# A nanobody against a bacterial tRNA methyltransferase

The target is a putative bacterial tRNA (cytidine(34)-2'-O)-methyltransferase: MERHIVLVEPEIHWNTGNIGRTCLGAGADLHLIKPLGFSLDSSHVKRAGLDYWEKVRLHTWGSFDEFSAKMQNAPDETLLFSKLGARPFWDMPSHMTRLFLVLGAETRGLPQGVLDQYPGNVYHVPITNEIRSLNLSTTAGIVLYESMRGLPPGHAWK

The starting nanobody: QVQLVESGGGLVQAGGSLRLSCAASGNFLGIYLRGWYRQTPGSQRELVATIEYENGEFAGNTNYVDSVKGRFTISGDNAKNTVYLQMSSLKPEDTAVYYCNLIEFDEDDEDIYAYWGQGTQVTVSS

A model of the two together, with the target as the first chain:
């Protein structure tokens, strides 16, 4: 079972560092699609990732198209998360052998060019009217672990 | 609340230089990042450059897209609350509307606010 978090043009180094820790804890890969709003050399990314950042299975790509060409992610393996998604995240397929969970920039969301490639596979995390949005790292954790709900009983987790 | 005003755009010949300015006014709570973006008709805004803040001052960490590295420099003037984009060796493909932005981020509350300027046209003739 493969799970991949894909951040398209992330802006806030704290969120990326925290997501890296979550990916490591879940056994998932982390993909960053440039341009980033921060330098990966930044001490802030390392601080947010604590001791774990160096262990993260990290991949960086010059564009989403480069990522897709190399990874060969099929439409049914590629789930996009946006406030504009018609489907709630708990409707996602969780038994797939491989899933790419694609999230956008904190202030700009997903580029339209990415959204247009996967119509019908755009999901959202429902929220009440009390907040404008969830933090990107919170959303990534929610959708990553929901995607793993189909794991067979008896796997050795802590 | 925060207002951003760009200036310095215009028409320039290829190989020339321009300096864009982005003055900020208003209440500045927890400024994290200032940046420049650009947009051509029919496309979405793309990042050009960013500069990070620490403790209310420009921290010096900068980031550039590959297409402008070595040609563009982002900098700031804390006293004027102004960010600059020095553009050199301009090419026709640099033609776009340039927007500045400001991102506020509170580490404790994780609230993110983005503010945008009105845009300034840069046109590079061949």
């Amino acid at each position: 079972m493969e799970r991949h978090i894909v951040l398209v043009e992330p802006e806030i180094h704290w969120n990326t560092g925290n997501i890296g820790r979550t990916c490591l804890g879940a056994g998932a890969d982390l993909h960053l699609i440039k341009p980033l709003g921060f330098s990966l050399d930044s001490s802030h990314v390392k601080r947010a990732g604590l001791d774990y950042w160096e262990k993260v299975r990290l991949h960086t790509w010059g564009s989403f198209d480069e990522f897709s060409a190399k990874m060969q992610n099929a439409p049914d393996e590629t789930l996009l998360f946006s406030k504009l998604g018609a489907r709630p995240f708990w409707d996602m397929p969780s038994h797939m052998t491989r899933l790419f969970l694609v999230l956008g920039a904190e202030t700009r969301g997903l580029p339209q060019g990415v959204l247009d490639q996967y119509p019908g596979n755009v999901y959202h995390v429902p929220i009440t009217n009390e907040i404008r949005s969830l933090n990107l790292s919170t959303t990534a954790g929610i959708v990553l672990y929901e995607s793993m709900r189909g794991l067979p009983p008896g796997h050795a987790w802590k | 609340q925060v207002q951003l005003v760009e200036s310095g755009g215009g028409l320039v010949q290829a190989g020339g230089s321009l300096r864009l300015s982005c003055a900020a006014s208003g209440n500045f709570l927890g400024i994290y990042l200032r940046g420049w973006y650009r947009q051509t008709p029919g496309s979405q805004r793309e990042l050009v450059a960013t500069i990070e803040y620490e403790n209310g001052e420009f921290a010096g960490n900068t980031n550039y897209v590959d297409s402008v590295k070595g040609r563009f420099t982002i900098s700031g003037d804390n006293a004027k609350n102004t960010v600059y984009l020095q553009m050199s060796s301009l090419k026709p493909e640099d033609t776009a509307v340039y927007y500045c932005n400001l991102i506020e981020f509170d580490e404790d509350d994780e609230d993110i606010y983005a503010y945008w300027g009105q845009g300034t046209q840069v046109t590079v003739s061949s």

The site spans the target's E11 to N15, a loop from P35 to S39, helical H44, the stretch from E106 to G113, and loop residues R132 and N135. The nanobody meets it with all three CDRs and part of its framework. Numbering is sequential along each chain and follows no antibody scheme.

All structures and binding outcomes here are predictions, with no measured affinities behind them. Each round modifies the parent, the best design up to that point.

## Round 1: I103L

I103L, in CDR3, leaves predicted binding about the same. Isoleucine only grazes the target's I12 and T107, and leucine does likewise while also brushing E11. Nearby, the binder's Y32 gives up target H13 for W14. Moving the branch point brings no clear benefit, and the parent stays.

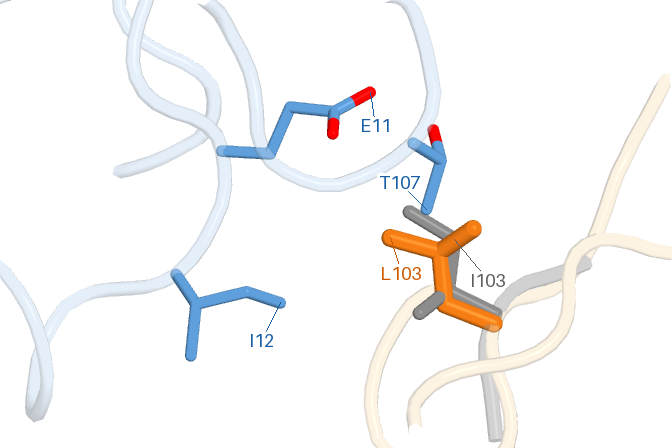
I103L beside target E11, I12 and T107, with the old side chain gray, the new one orange and target residues blue, as in all close-ups. Throughout, dashed lines are the polar contacts of just the one model drawn; the text goes by what most predictions agree on, which may be fewer bonds.

## Round 2: F105S, E110N, D111T, I112L

With F105S, E110N, D111T and I112L together in CDR3, the design is far less likely to bind, by the model. In the parent, F105 lies against target I12 and W14, I112 against I12 and E106, E110 skims N135, and D111 has no consistent partner. The variant cannot be placed reliably, so its contacts are unknown. Losing the aromatic ring is a plausible cause, but no substitution is isolated, and none is kept.

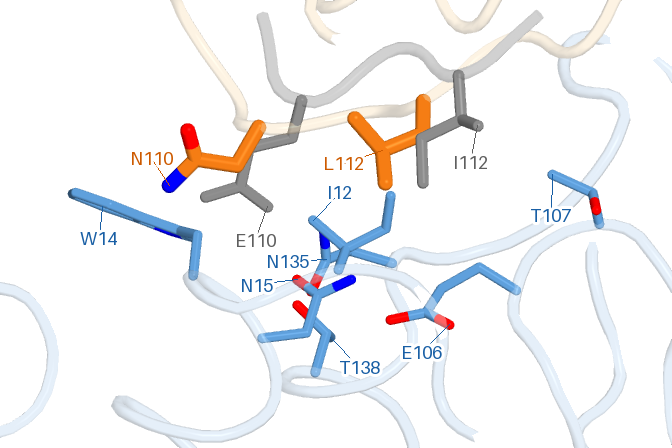
I112L and E110N, with target I12, W14, N15, E106, T107, N135 and T138.

## Round 3: Y113W

The CDR3 substitution Y113W is expected to bind about as well as the parent. Tyrosine rests against the target's R132, and so does tryptophan. A larger ring apparently adds little beside this arginine, so tyrosine remains.

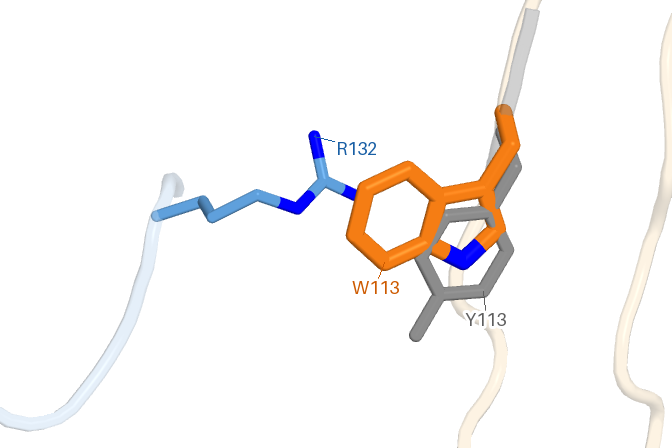
Y113W next to target R132.

## Round 4: Y113E

Y113E is expected to be a stronger binder. Ring packing against the target's R132 gives way to a salt bridge, and the binder's I103 settles against target E11. Pairing the arginine's charge seems to outweigh the loss of binder Y32's hydrogen bonds to target H13 and its contact with I12. This design becomes the parent.

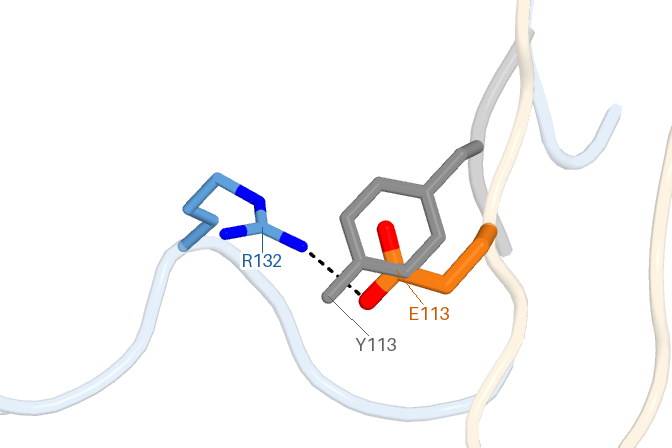
Y113E next to target R132.

## Round 5: F105Y

By the model, F105Y in CDR3 makes binding less likely. Phenylalanine touches both I12 and W14 of the target, whereas tyrosine holds only W14. The binder's E107 also loses W14, and although Y32 recovers its contacts with target I12 and H13, that does not compensate. The added hydroxyl probably fits poorly against this nonpolar patch. Phenylalanine is retained.

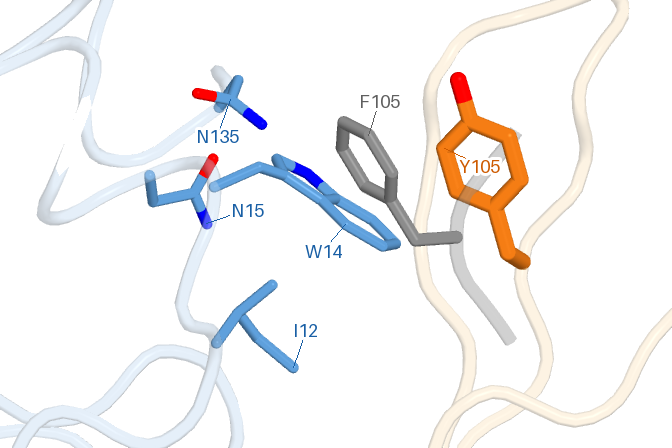
F105Y among target I12, W14, N15 and N135.

## Round 6: E110Q

Replacing CDR3's E110 with glutamine makes no real difference to predicted binding. Both residues hydrogen-bond to target N135 through their backbone, which suggests that the side-chain charge matters little. The parent is unchanged.

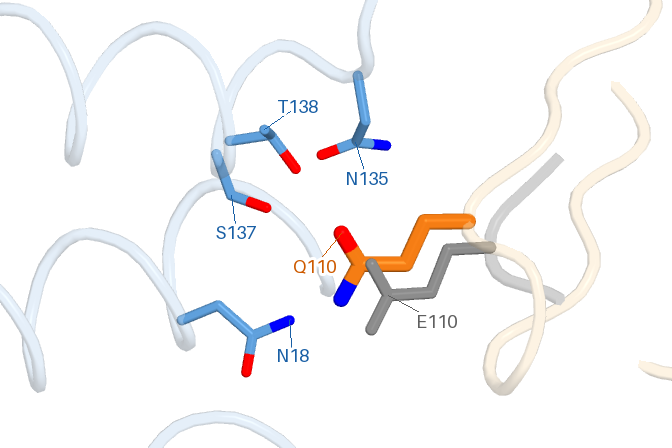
E110Q with target N18, N135, S137 and T138.

## Round 7: E113K

E113K yields what is expected to be a weaker binder. The salt bridge to target R132 disappears, and lysine makes only glancing contact, as one would anticipate for like charges. The binder also loses I103's contact with target E11 and E110's backbone bond to N135. Glutamate stays.

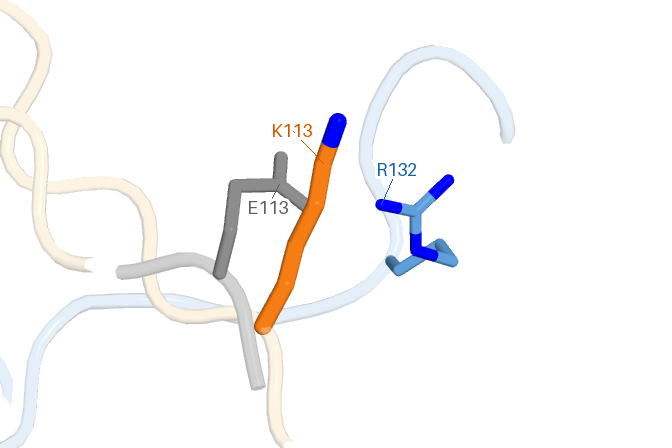
E113K next to target R132.

## Round 8: E110G

With E110G, the design is more likely to bind, by the model. The backbone bond to target N135 survives removal of the side chain. Elsewhere, the binder's E52 gains contact with target H13 and a hydrogen bond to the S39 backbone, while framework Q44 eases away from target P111 and Q112. Glycine may let CDR3 adopt a more comfortable conformation, though the local contact does not show this. It is carried forward.

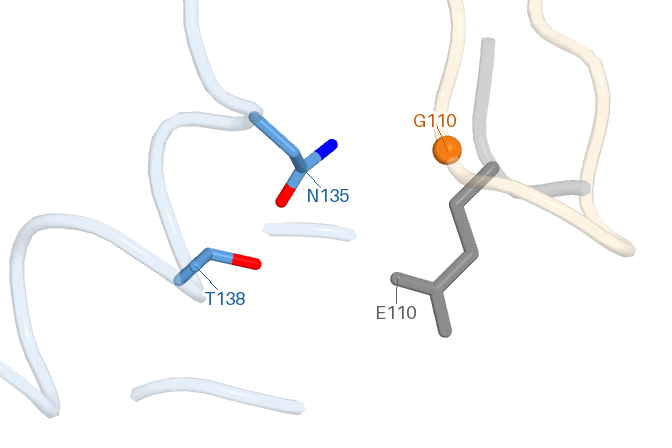
E110G with target N135 and T138.

## Round 9: L33Q

In CDR1, L33Q is expected to weaken binding. Leucine lightly touches the target's E11, I12, H13, G37 and F38; glutamine brushes only E11 and G37. The binder's Y32 engages target I12 and H13, but its I31, E52 and N61 lose their packing against target H44, H13 and S39, respectively. In this parent, leucine may help seat the neighboring loops, and it is kept.

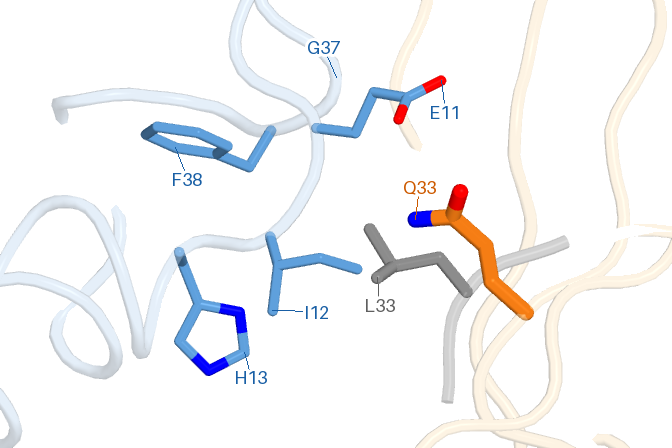
L33Q facing target E11, I12, H13, G37 and F38.

## Round 10: D108E

The design carrying D108E in CDR3 is about as likely to bind as its parent, by the model. Neither acid makes a lasting contact with the target, so the extra methylene appears to have nothing to reach. The substitution is not adopted.

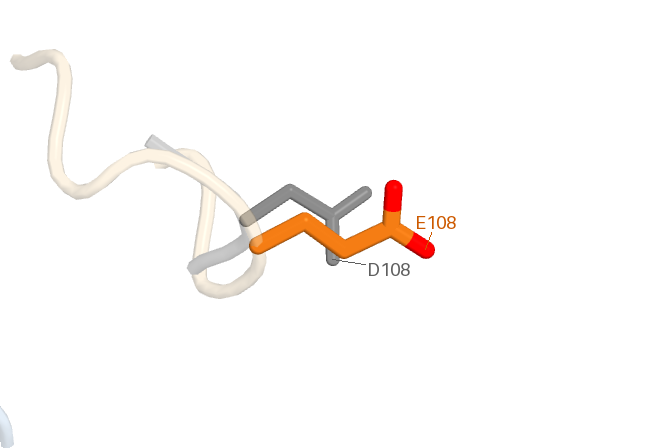
D108E, with no target residue near enough to be drawn.

## Round 11: L33T

L33T makes the nanobody less likely to bind, by the model. Of the target surface that leucine skims, the shorter threonine reaches only G37. The binder's I31, E52 and N61 lose the same packing as in round 9, again suggesting that leucine supports the surrounding interface in this parent. Leucine stays.

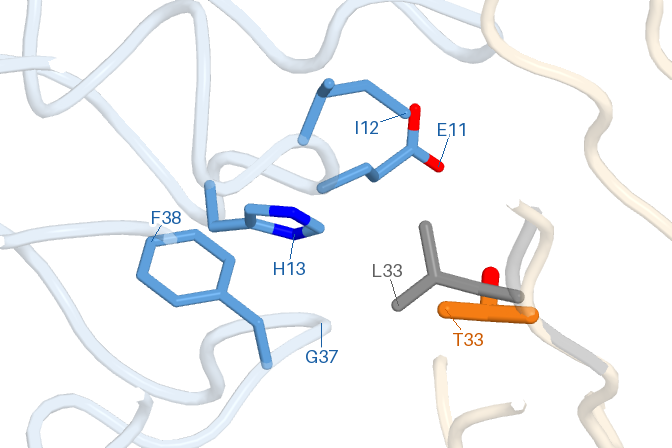
L33T facing target E11, I12, H13, G37 and F38.

## Round 12: E104K, I112V, E113D, A114G

Combining E104K, I112V, E113D and A114G in CDR3 gives a design expected to bind more weakly. Position 104 has no regular partner before or after, and valine preserves isoleucine's contacts with target I12 and E106. Aspartate, however, loses the salt bridge to target R132, perhaps because it is too short, and glycine scarcely meets target T107, where alanine sat snugly. The binder's E54 also loses a salt bridge to target R47. The blame cannot be apportioned, and the set is dropped.

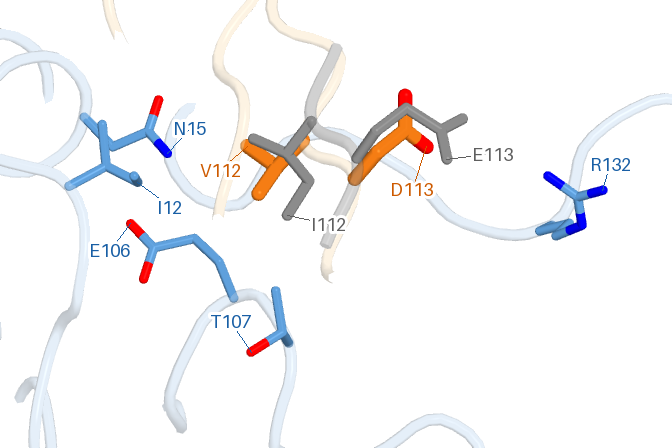
I112V and E113D, with target I12, N15, E106, T107 and R132.

## Round 13: G110A

G110A is expected to be a much weaker binder. The backbone bond to target N135 persists, but contacts shift at a distance: the binder's E52 loses target H13 and S39, and E54 its hydrogen bond to H44, while the framework gains contacts with target R108 and P111. Simple crowding is an unconvincing explanation, since the larger glutamate and glutamine were tolerated earlier. The contacts do not account for the size of the drop. Glycine remains.

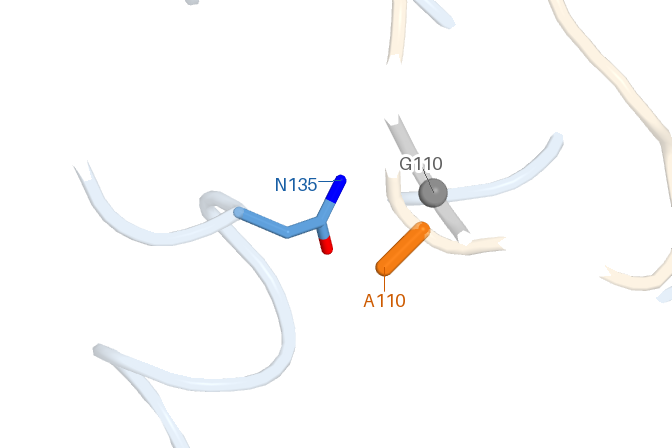
G110A beside target N135.

## Round 14: G30N, L33Q, E52N, I112V

G30N and L33Q in CDR1, E52N in CDR2 and I112V in CDR3 together make binding more likely, by the model. Position 30 still has no stable partner. Q33 now hydrogen-bonds to the backbone of target G37, which it did not do in round 9. N52 gives up glutamate's bonds to target S39 and S42 and only skims H13 and H44. V112 keeps target I12, loses E106 and adds a backbone bond to R132, while the binder's Y32 regains target I12 and H13.

The new hydrogen bonds may explain the gain, but no substitution can be credited alone. Glutamine at 33, unfavorable by itself, seems to depend on its company. All four enter the parent.

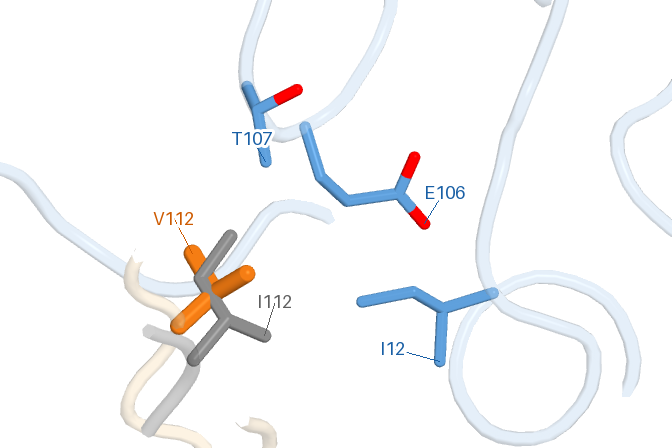
I112V with target I12, E106 and T107.

## Round 15: E107D

Shortening CDR3's E107 to aspartate leaves the expected binding strength essentially unchanged. Glutamate lies along target W14, whereas aspartate finds no steady partner, and the binder's N61 loses a hydrogen bond to target H44. These contacts appear dispensable here, but nothing is gained, so the parent stands.

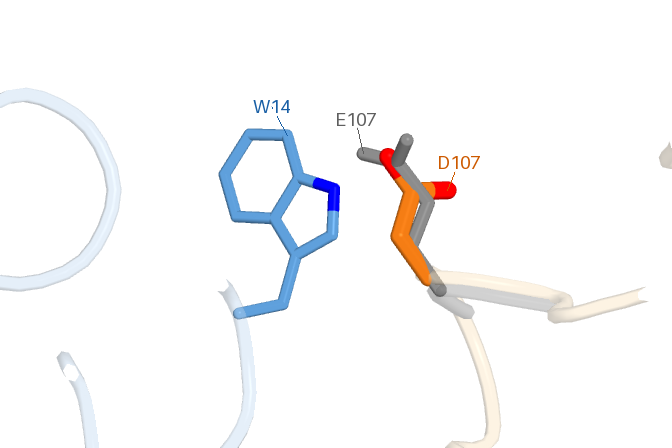
E107D beside target W14.

## The final design and what the target favors

The best design comes from round 14 and carries G30N, L33Q, E52N, E110G, I112V and Y113E. It is expected to be a far stronger binder than the start, and its interface is modelled with confidence: QVQLVESGGGLVQAGGSLRLSCAASGNFLNIYQRGWYRQTPGSQRELVATINYENGEFAGNTNYVDSVKGRFTISGDNAKNTVYLQMSSLKPEDTAVYYCNLIEFDEDDGDVEAYWGQGTQVTVSS

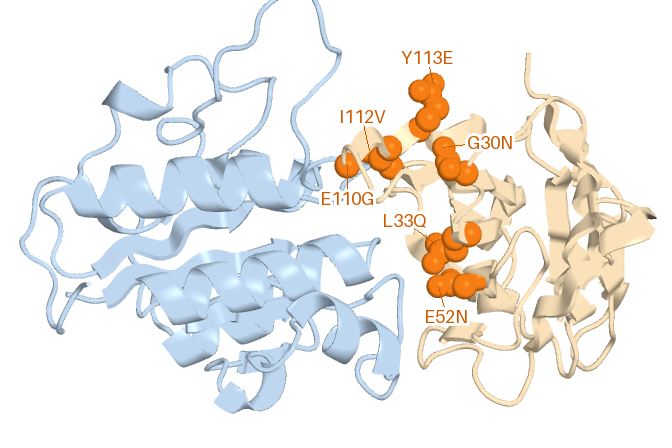
The final complex, with the target pale blue, the binder pale orange and side chains that differ from the start as orange spheres.

The predictions favor phenylalanine at binder position 105 against target I12 and W14, glutamate at 113 to pair with R132, and glycine at 110, whose backbone bonds to N135. At 112, isoleucine or valine covers target I12. Position 33 prefers leucine among single substitutions, with glutamine favored only within the round 14 combination.

Around these, the binder's Y32 engages target H13, A114 meets T107, and framework Y37 and W116 flank R108, while L47, T50, N63 and V65 line the target's P35 to F38 loop. None of these was varied alone, so their requirements are less certain.

The predictions argue against tyrosine at 105, lysine at 113, alanine at 110 and threonine at 33. Serine at 105 and aspartate at 113 are suspect, though each was tried only alongside other substitutions. Conservative swaps at 103, 107 and 108 offer no predicted gain.